Researcher: The target is a putative nickel-responsive regulator from Ignisphaera: MSDKEKSIGVKFGVYIQRELIEELDRIMLNSGIRNRSKLLQEALRLFIIENRWISSKEVVGSISILYNHDVGDIDKRLTDIQHTFRDIIISSMHIHLDEDTCMLVIAVRGDSQRIKEFLDSIRMLKGTLLVKHSLLAVRNRE

The starting design is a 72-residue minibinder: NLSANDSIKIKIETKKGLPIELEIFGNHEPQAKALADFVRENFVNSDEDDGDLFTAADAERIEDAFTALAAQ

Predicted complex (target, then binder):
């Protein structure tokens, strides 16, 4: 029996830009994890989960945007984008966190391609500090 | 196009003075009302605490509630 492993996994080489690998190494040090392969598998697992909704037909969930209020015209641009995509928006909540920082939480439900377009439009804006989402497929549960 | 501009904006101030604005779009009124009720119960009627106006835990609770209520 080989000492290497009895896994049915796949091995291959990758090129990773220095900036990314330095950040990975920083995370490993701070977390106490000393297994790069395990950390990369967890990252891949998360990426796969986060992309599962794109292939479905109907999606539901929330999108959260943390942004700098003072940069460009982001409040107006966010408002305009929401009106363009009103067909998939249930409700939005706008919160002034401090003098410079706002948070926008948007509940959505609709066609997956429309929601992807909405998310892409937000990601192109200048002034965002963080864009995250929690999106789930719905059509199999109706 | 009239219904596209017919949204309801609800302005809420928490007990700590944090301004919150909700916008409700007419096509999803039952879900939007449930979300507004959630915000009132959790951020208007909640007790004061250690001086933080809005924490990362508050953000997570809101995101979870929005996801769950949108799924109903």
């Amino acid at each position: 029996m080989s000492d290497k492993e009895k896994s049915i996994g796949v091995k291959f080489g990758v090129y990773i830009q220095r900036e990314l690998i330095e950040e990975l190494d920083r995370i490993m040090l701070n977390s106490g994890i000393r297994n790069r392969s395990k950390l990369l598998q967890e990252a891949l697992r998360l990426f796969i989960i986060e992309n599962r909704w794109i292939s479905s037909k109907e999606v539901v969930g929330s999108i959260s945007i943390l942004y700098n209020h003072d940069v460009g015209d982001i409040d107006k641009r966010l408002t305009d984008i929401q009106h363009t995509f009103r067909d998939i928006i249930i409700s939005s909540m706008h919160i002034h966190l401090d003098e410079d920082t706002c948070m926008l939480v948007i509940a959505v439900r609709g066609d997956s391609q429309r929601i992807k377009e909405f998310l892409d439009s937000i990601r192109m804006l200048k002034g965002t500090l963080l864009v995250k989402h929690s999106l789930l497929a719905v059509r199999n549960r109706e | 196009n009239l219904s596209a501009n017919d949204s309801i904006k609800i302005k809420i101030e928490t007990k700590k003075g944090l301004p919150i604005e909700l916008e409700i779009f007419g096509n999803h009124e039952p879900q939007a009302k449930a979300l507004a009720d959630f915000v009132r119960e959790n951020f208007v009627n909640s007790d004061e605490d250690d001086g933080d106006l809005f924490t990362a835990a508050d953000a997570e609770r809101i995101e979870d509630a929005f996801t769950a209520l949108a799924a109903q």

Where do they meet?

Modeller: The binder's second strand pairs with target residues I90 to H94. Its second helix lies across the target's sheet, covering M93, M103, V105 and A107. All structures and binding effects here are computed, not measured.

Researcher: Each variant is built on, and compared with, the best design so far, the template. What does E23->M/E63->L do?

Modeller: Predicted affinity falls sharply, and the complex cannot be reliably modelled. Binder E23 hydrogen-bonds with target S91 and S92, while E63 bonds with S62 and S64 and forms a salt bridge with K132. Leucine cannot keep that bridge, though either swap could be responsible.

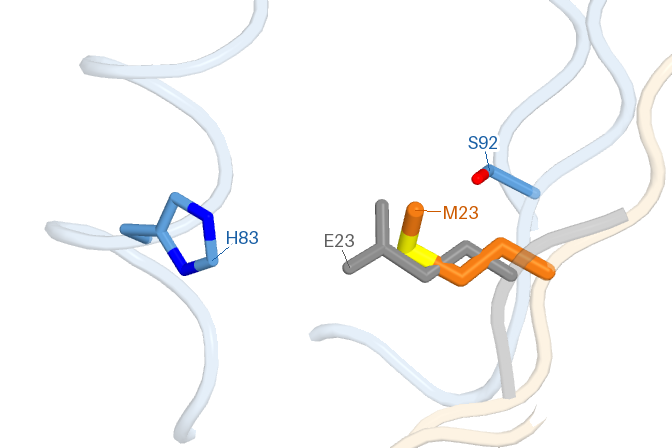
E23->M near target H83 and S92, with the old side chain gray, the new one orange and target residues blue. Only one of the repeated predictions is pictured each time, with dashes for its possible hydrogen bonds; the text counts only contacts that most of the models share.

Researcher: And A71->Q?

Modeller: There is a large fall in predicted affinity. A71, on the binder's second helix, rests against target V60. Glutamine is longer and polar, but with the variant's placement uncertain, the contacts offer no explanation.

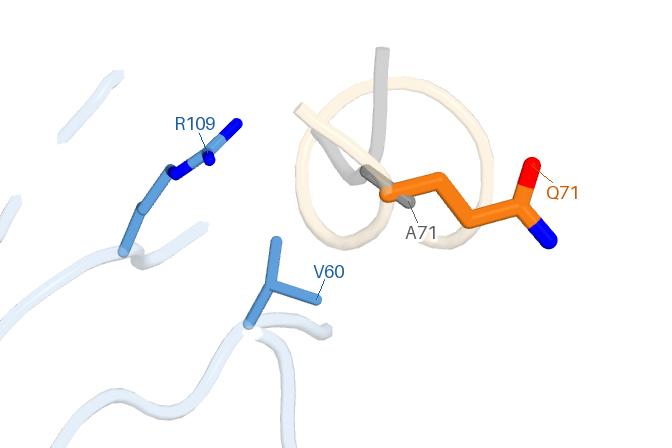
A71->Q laid onto the template's pose, near target V60 and R109.

Researcher: What about E23->Y?

Modeller: Predicted affinity falls, and no dependable binding arrangement emerges. Tyrosine could in principle keep the backbone bond to target S92, so the trouble may be the added ring or the lost charge.

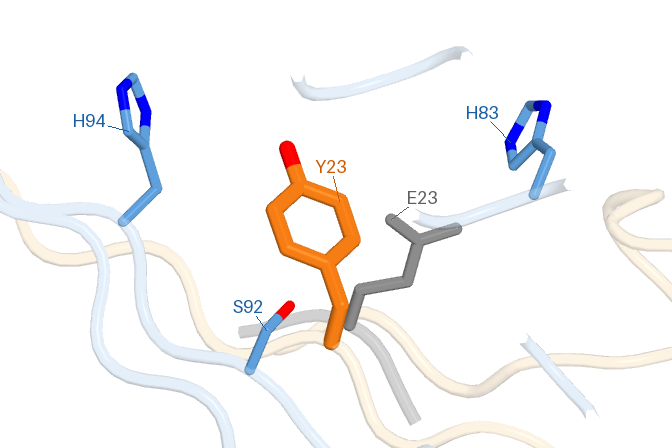
E23->Y with target H83, S92 and H94.

Researcher: How does Q31->M/Q72->F fare?

Modeller: It lowers predicted affinity. Q31, in the binder's first helix, only grazes target I90, and terminal Q72 grazes R109. Both become hydrophobic, but the resulting complex is too uncertain to show new packing.

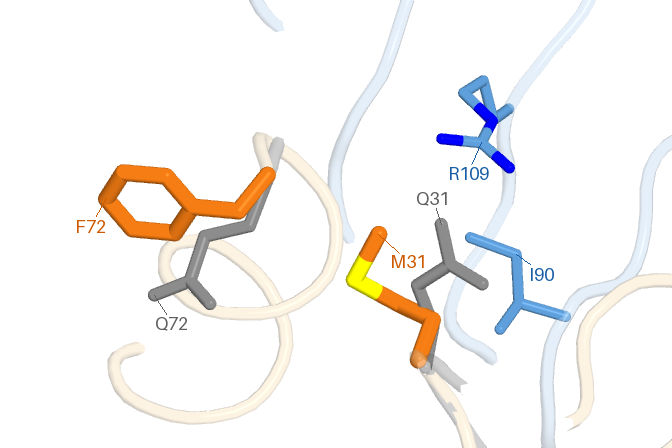
Q31->M/Q72->F with target I90 and R109.

Researcher: And L18->V/H28->G?

Modeller: Predicted affinity drops steeply, leaving the binding mode unresolved. The binder's strand residue L18 leans on target I95, and its loop residue H28 on I90. Both swaps shrink a contacting side chain, so their effects cannot be separated here.

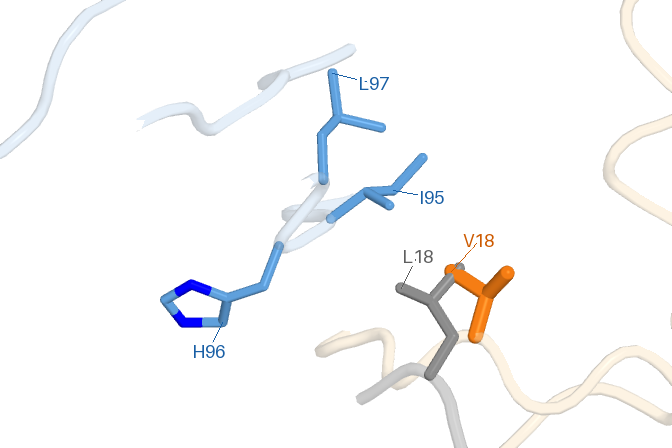
L18->V with target I95, H96 and L97.

Researcher: What happens with L22->F/F25->M?

Modeller: Predicted affinity falls, without a trustworthy structure. On the binder's pairing strand, L22 meets target M93, while F25 lies against R86 and I89 and bonds to the I90 backbone. A ring might crowd the first site or be missed at the second.

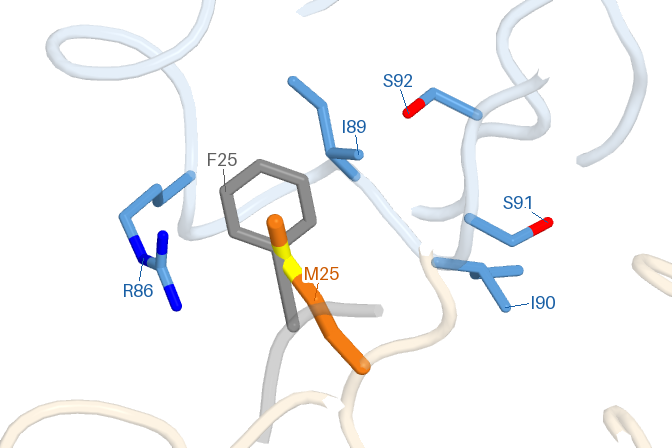
F25->M with target R86, I89, I90, S91 and S92.

Researcher: What about P19->E?

Modeller: Predicted affinity rises, and this becomes the template. Binder P19 rests against target H96, whereas E19 forms a backbone hydrogen bond with it. Proline lacks an amide hydrogen, so replacing it plausibly lets the strand pairing extend. Binder F66 also gains contact with target S92 and I106, and A70 with G61, while E23 loses its bond to S91 and A71 eases away from V60.

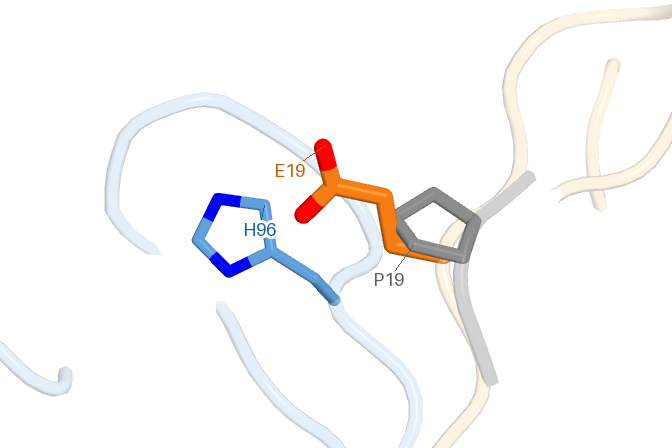
P19->E beside target H96.

Researcher: With E19 in place, what does F25->Y do?

Modeller: It reduces predicted affinity. Tyrosine keeps the contacts with target R86, I89 and I90, including the backbone bond, but loses S91. Elsewhere, binder L18 reaches target L97, and L69 reaches I90. The added hydroxyl may be costly to bury without a partner.

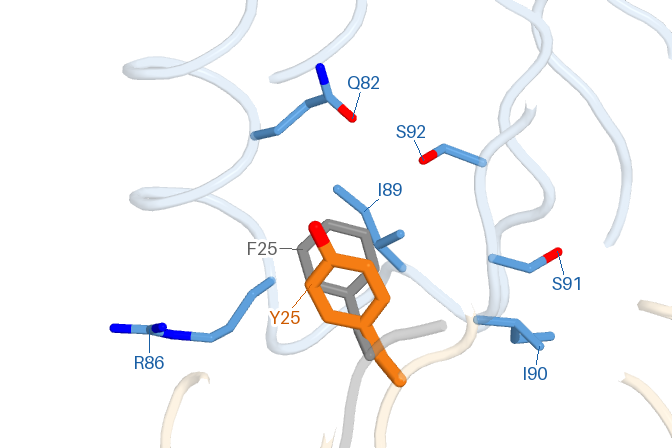
F25->Y with target Q82, R86, I89, I90, S91 and S92.

Researcher: And A71->Q on this template?

Modeller: Predicted affinity is essentially unchanged, so the template stays. Alanine now just brushes target V60 and R109, and glutamine settles against V60. The swap that was costly before is tolerated alongside E19, suggesting that its effect depends on the rest of the interface.

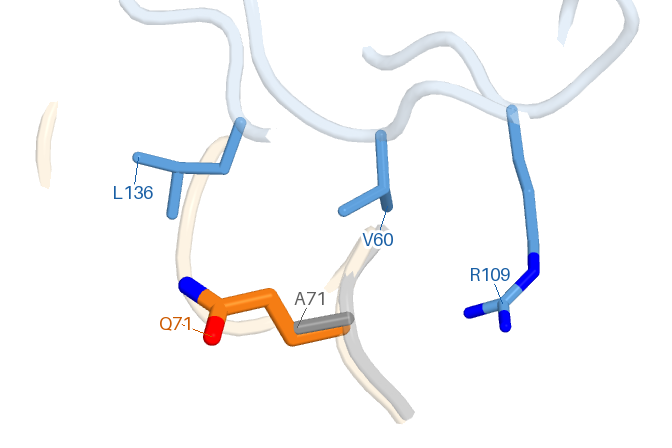
A71->Q with target V60, R109 and L136.

Researcher: How about F25->Y/Q31->I?

Modeller: The fall in predicted affinity is large, and the pose is in doubt. The binder takes the unfavorable hydroxyl beside target R86 and I89, plus a hydrophobic side chain near I90. The contacts do not explain why the pair fares so poorly.

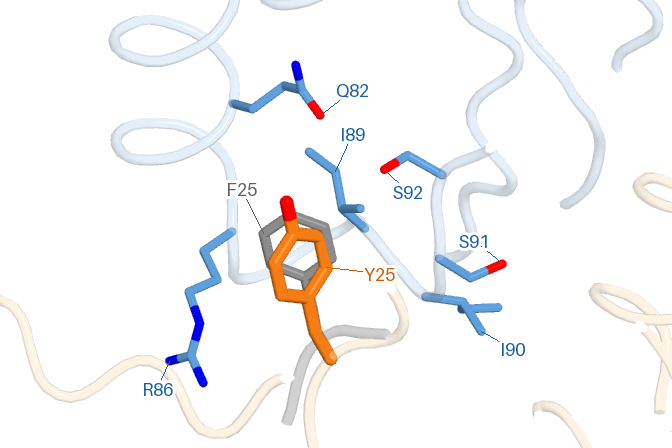
F25->Y with target Q82, R86, I89, I90, S91 and S92.

Researcher: And L18->V/Q31->I?

Modeller: Predicted affinity falls heavily, with no reliable fit. Valine shortens the binder side chain that meets target I95, while isoleucine replaces a marginal polar contact near I90. Neither can be singled out from this pair.

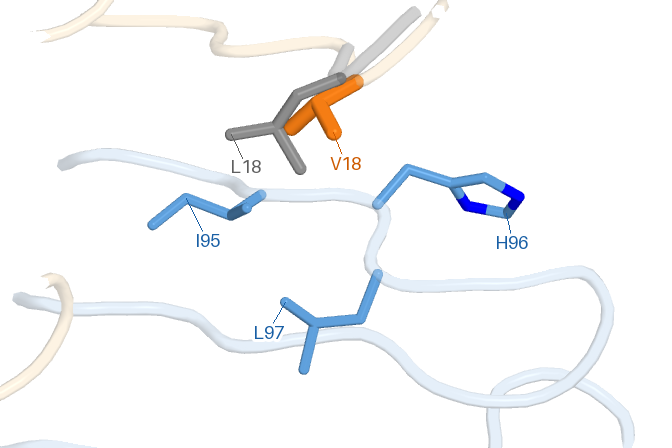
L18->V with target I95, H96 and L97.

Researcher: What does N5->W/F25->Y give?

Modeller: Much lower predicted affinity, and an unsettled complex. The binder's loop residue N5 and its F25 both contact target R86, so enlarging both might crowd that arginine.

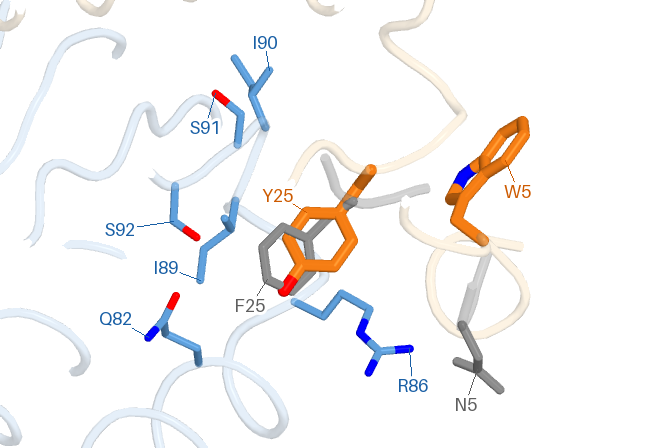
N5->W/F25->Y with target Q82, R86, I89, I90, S91 and S92.

Researcher: And L18->V alone?

Modeller: Predicted affinity falls sharply, and the binder has no clear placement. Valine suits strands, but it is shorter and branches closer to the backbone, so it probably cannot cover target I95 as leucine does. This swap could account for much of the loss in the earlier pairs containing it.

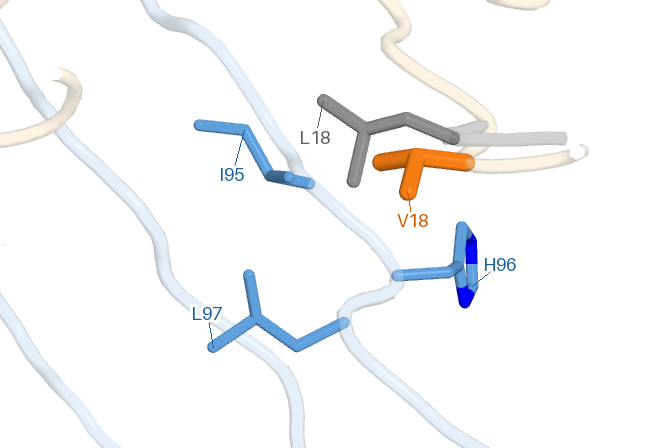
L18->V with target I95, H96 and L97.

Researcher: What about L18->V/F25->Q?

Modeller: Predicted affinity is far lower, with the structure again uncertain. Glutamine removes the binder's ring from target R86 and I89, but the valine near I95 is damaging enough alone to mask any effect of that.

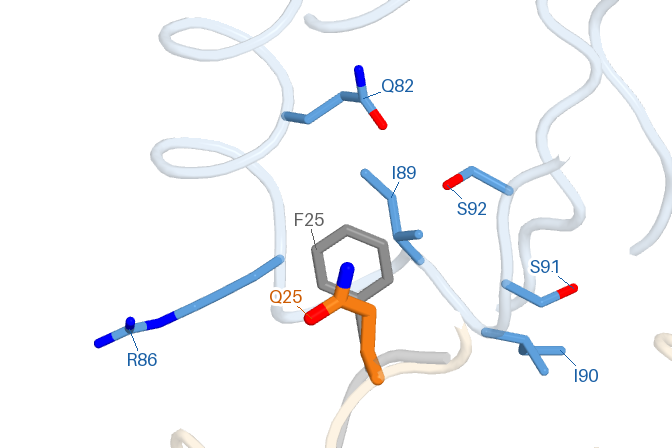
F25->Q with target Q82, R86, I89, I90, S91 and S92.

Researcher: And Q31->I/A71->Q?

Modeller: Predicted affinity rises greatly, and both swaps join E19 in the template. Yet I31 only skims target I90, as glutamine did, and Q71 skims V60, R109 and now L136. Binder L18 gains contact with target L97, and L69 with I90, but those gains also accompanied F25->Y, so the contacts leave the rise unexplained. Since A71->Q alone was neutral, I31 seems to matter, by itself or together with Q71.

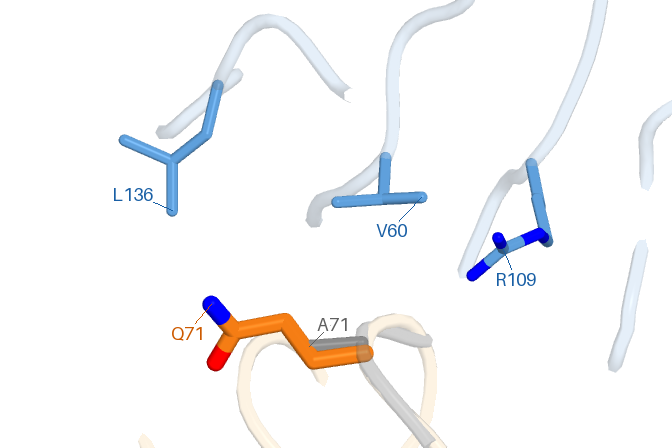
A71->Q with target V60, R109 and L136.

Researcher: From there, what does A4->D/F25->Y do?

Modeller: Predicted affinity drops a long way, and the arrangement becomes unreliable. A4, in a binder loop, lies at the fringe of target R86. Aspartate could in principle pair with that arginine, but any benefit is hidden in a variant that also puts tyrosine beside it.

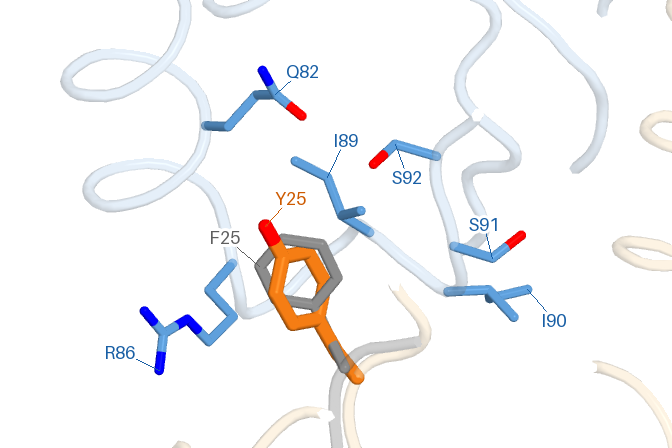
F25->Y with target Q82, R86, I89, I90, S91 and S92.

Researcher: How does I24->G/H28->G fare?

Modeller: Predicted affinity falls steeply, with no convincing complex. Binder I24 has only slight contact with target I90 and S91, and H28 now has no consistent partner. The glycines may instead loosen the binder's pairing strand and the loop after it.

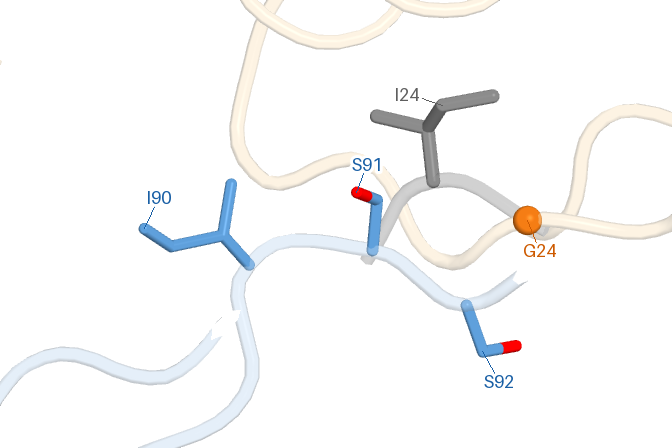
I24->G laid onto the template's pose, near target I90, S91 and S92.

Researcher: And I62->R?

Modeller: It brings a large fall in predicted affinity, and the pose cannot be trusted. I62, on the binder's second helix, nestles against target M93 and V105. Arginine would probably bury a long, charged side chain in that hydrophobic patch.

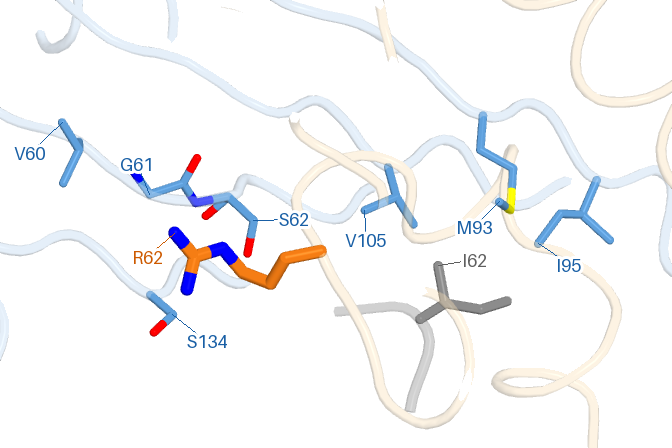
I62->R laid onto the template's pose, near target V60, G61, S62, M93, I95, V105 and S134.

Researcher: Which design is best overall?

Modeller: The one carrying P19->E/Q31->I/A71->Q, with a confidently modelled interface and predicted affinity far above the start: NLSANDSIKIKIETKKGLEIELEIFGNHEPIAKALADFVRENFVNSDEDDGDLFTAADAERIEDAFTALAQQ

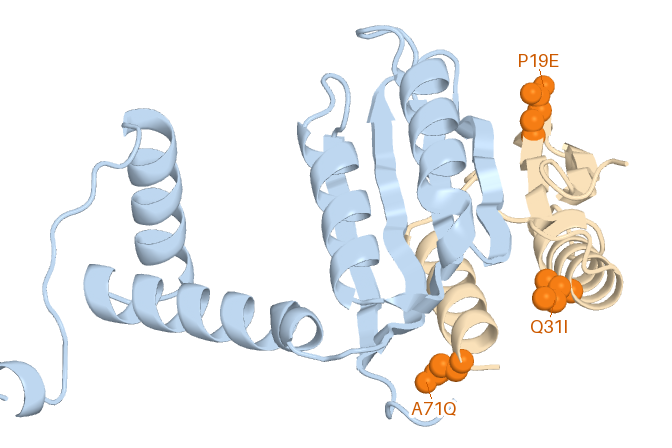
The final complex, with the target pale blue, the binder pale orange and the changed side chains as orange spheres.

Researcher: What does this target want from a binder?

Modeller: The predictions favor a strand whose backbone pairs with target H96, H94, S92 and I90 through binder positions 19, 21, 23 and 25, with glutamate preferred to proline at 19. They favor leucine at 18 against target I95 and L97, and phenylalanine at 25 against R86 and I89.

Hydrophobic binder residues I20, L22, F54, I62 and F66 cover the target's patch around M93, I95 and V105, though of these only I62 is probed alone. Beside them, binder E63 pairs with target S64 and K132, and T67 with S62. I31 and Q71 are favored together, on a template with E19.

The predictions argue against valine at 18, tyrosine at 23 or 25, and arginine at 62. Glycines at 24 and 28 and leucine at 63 also look unfavorable, although that evidence comes only from paired swaps.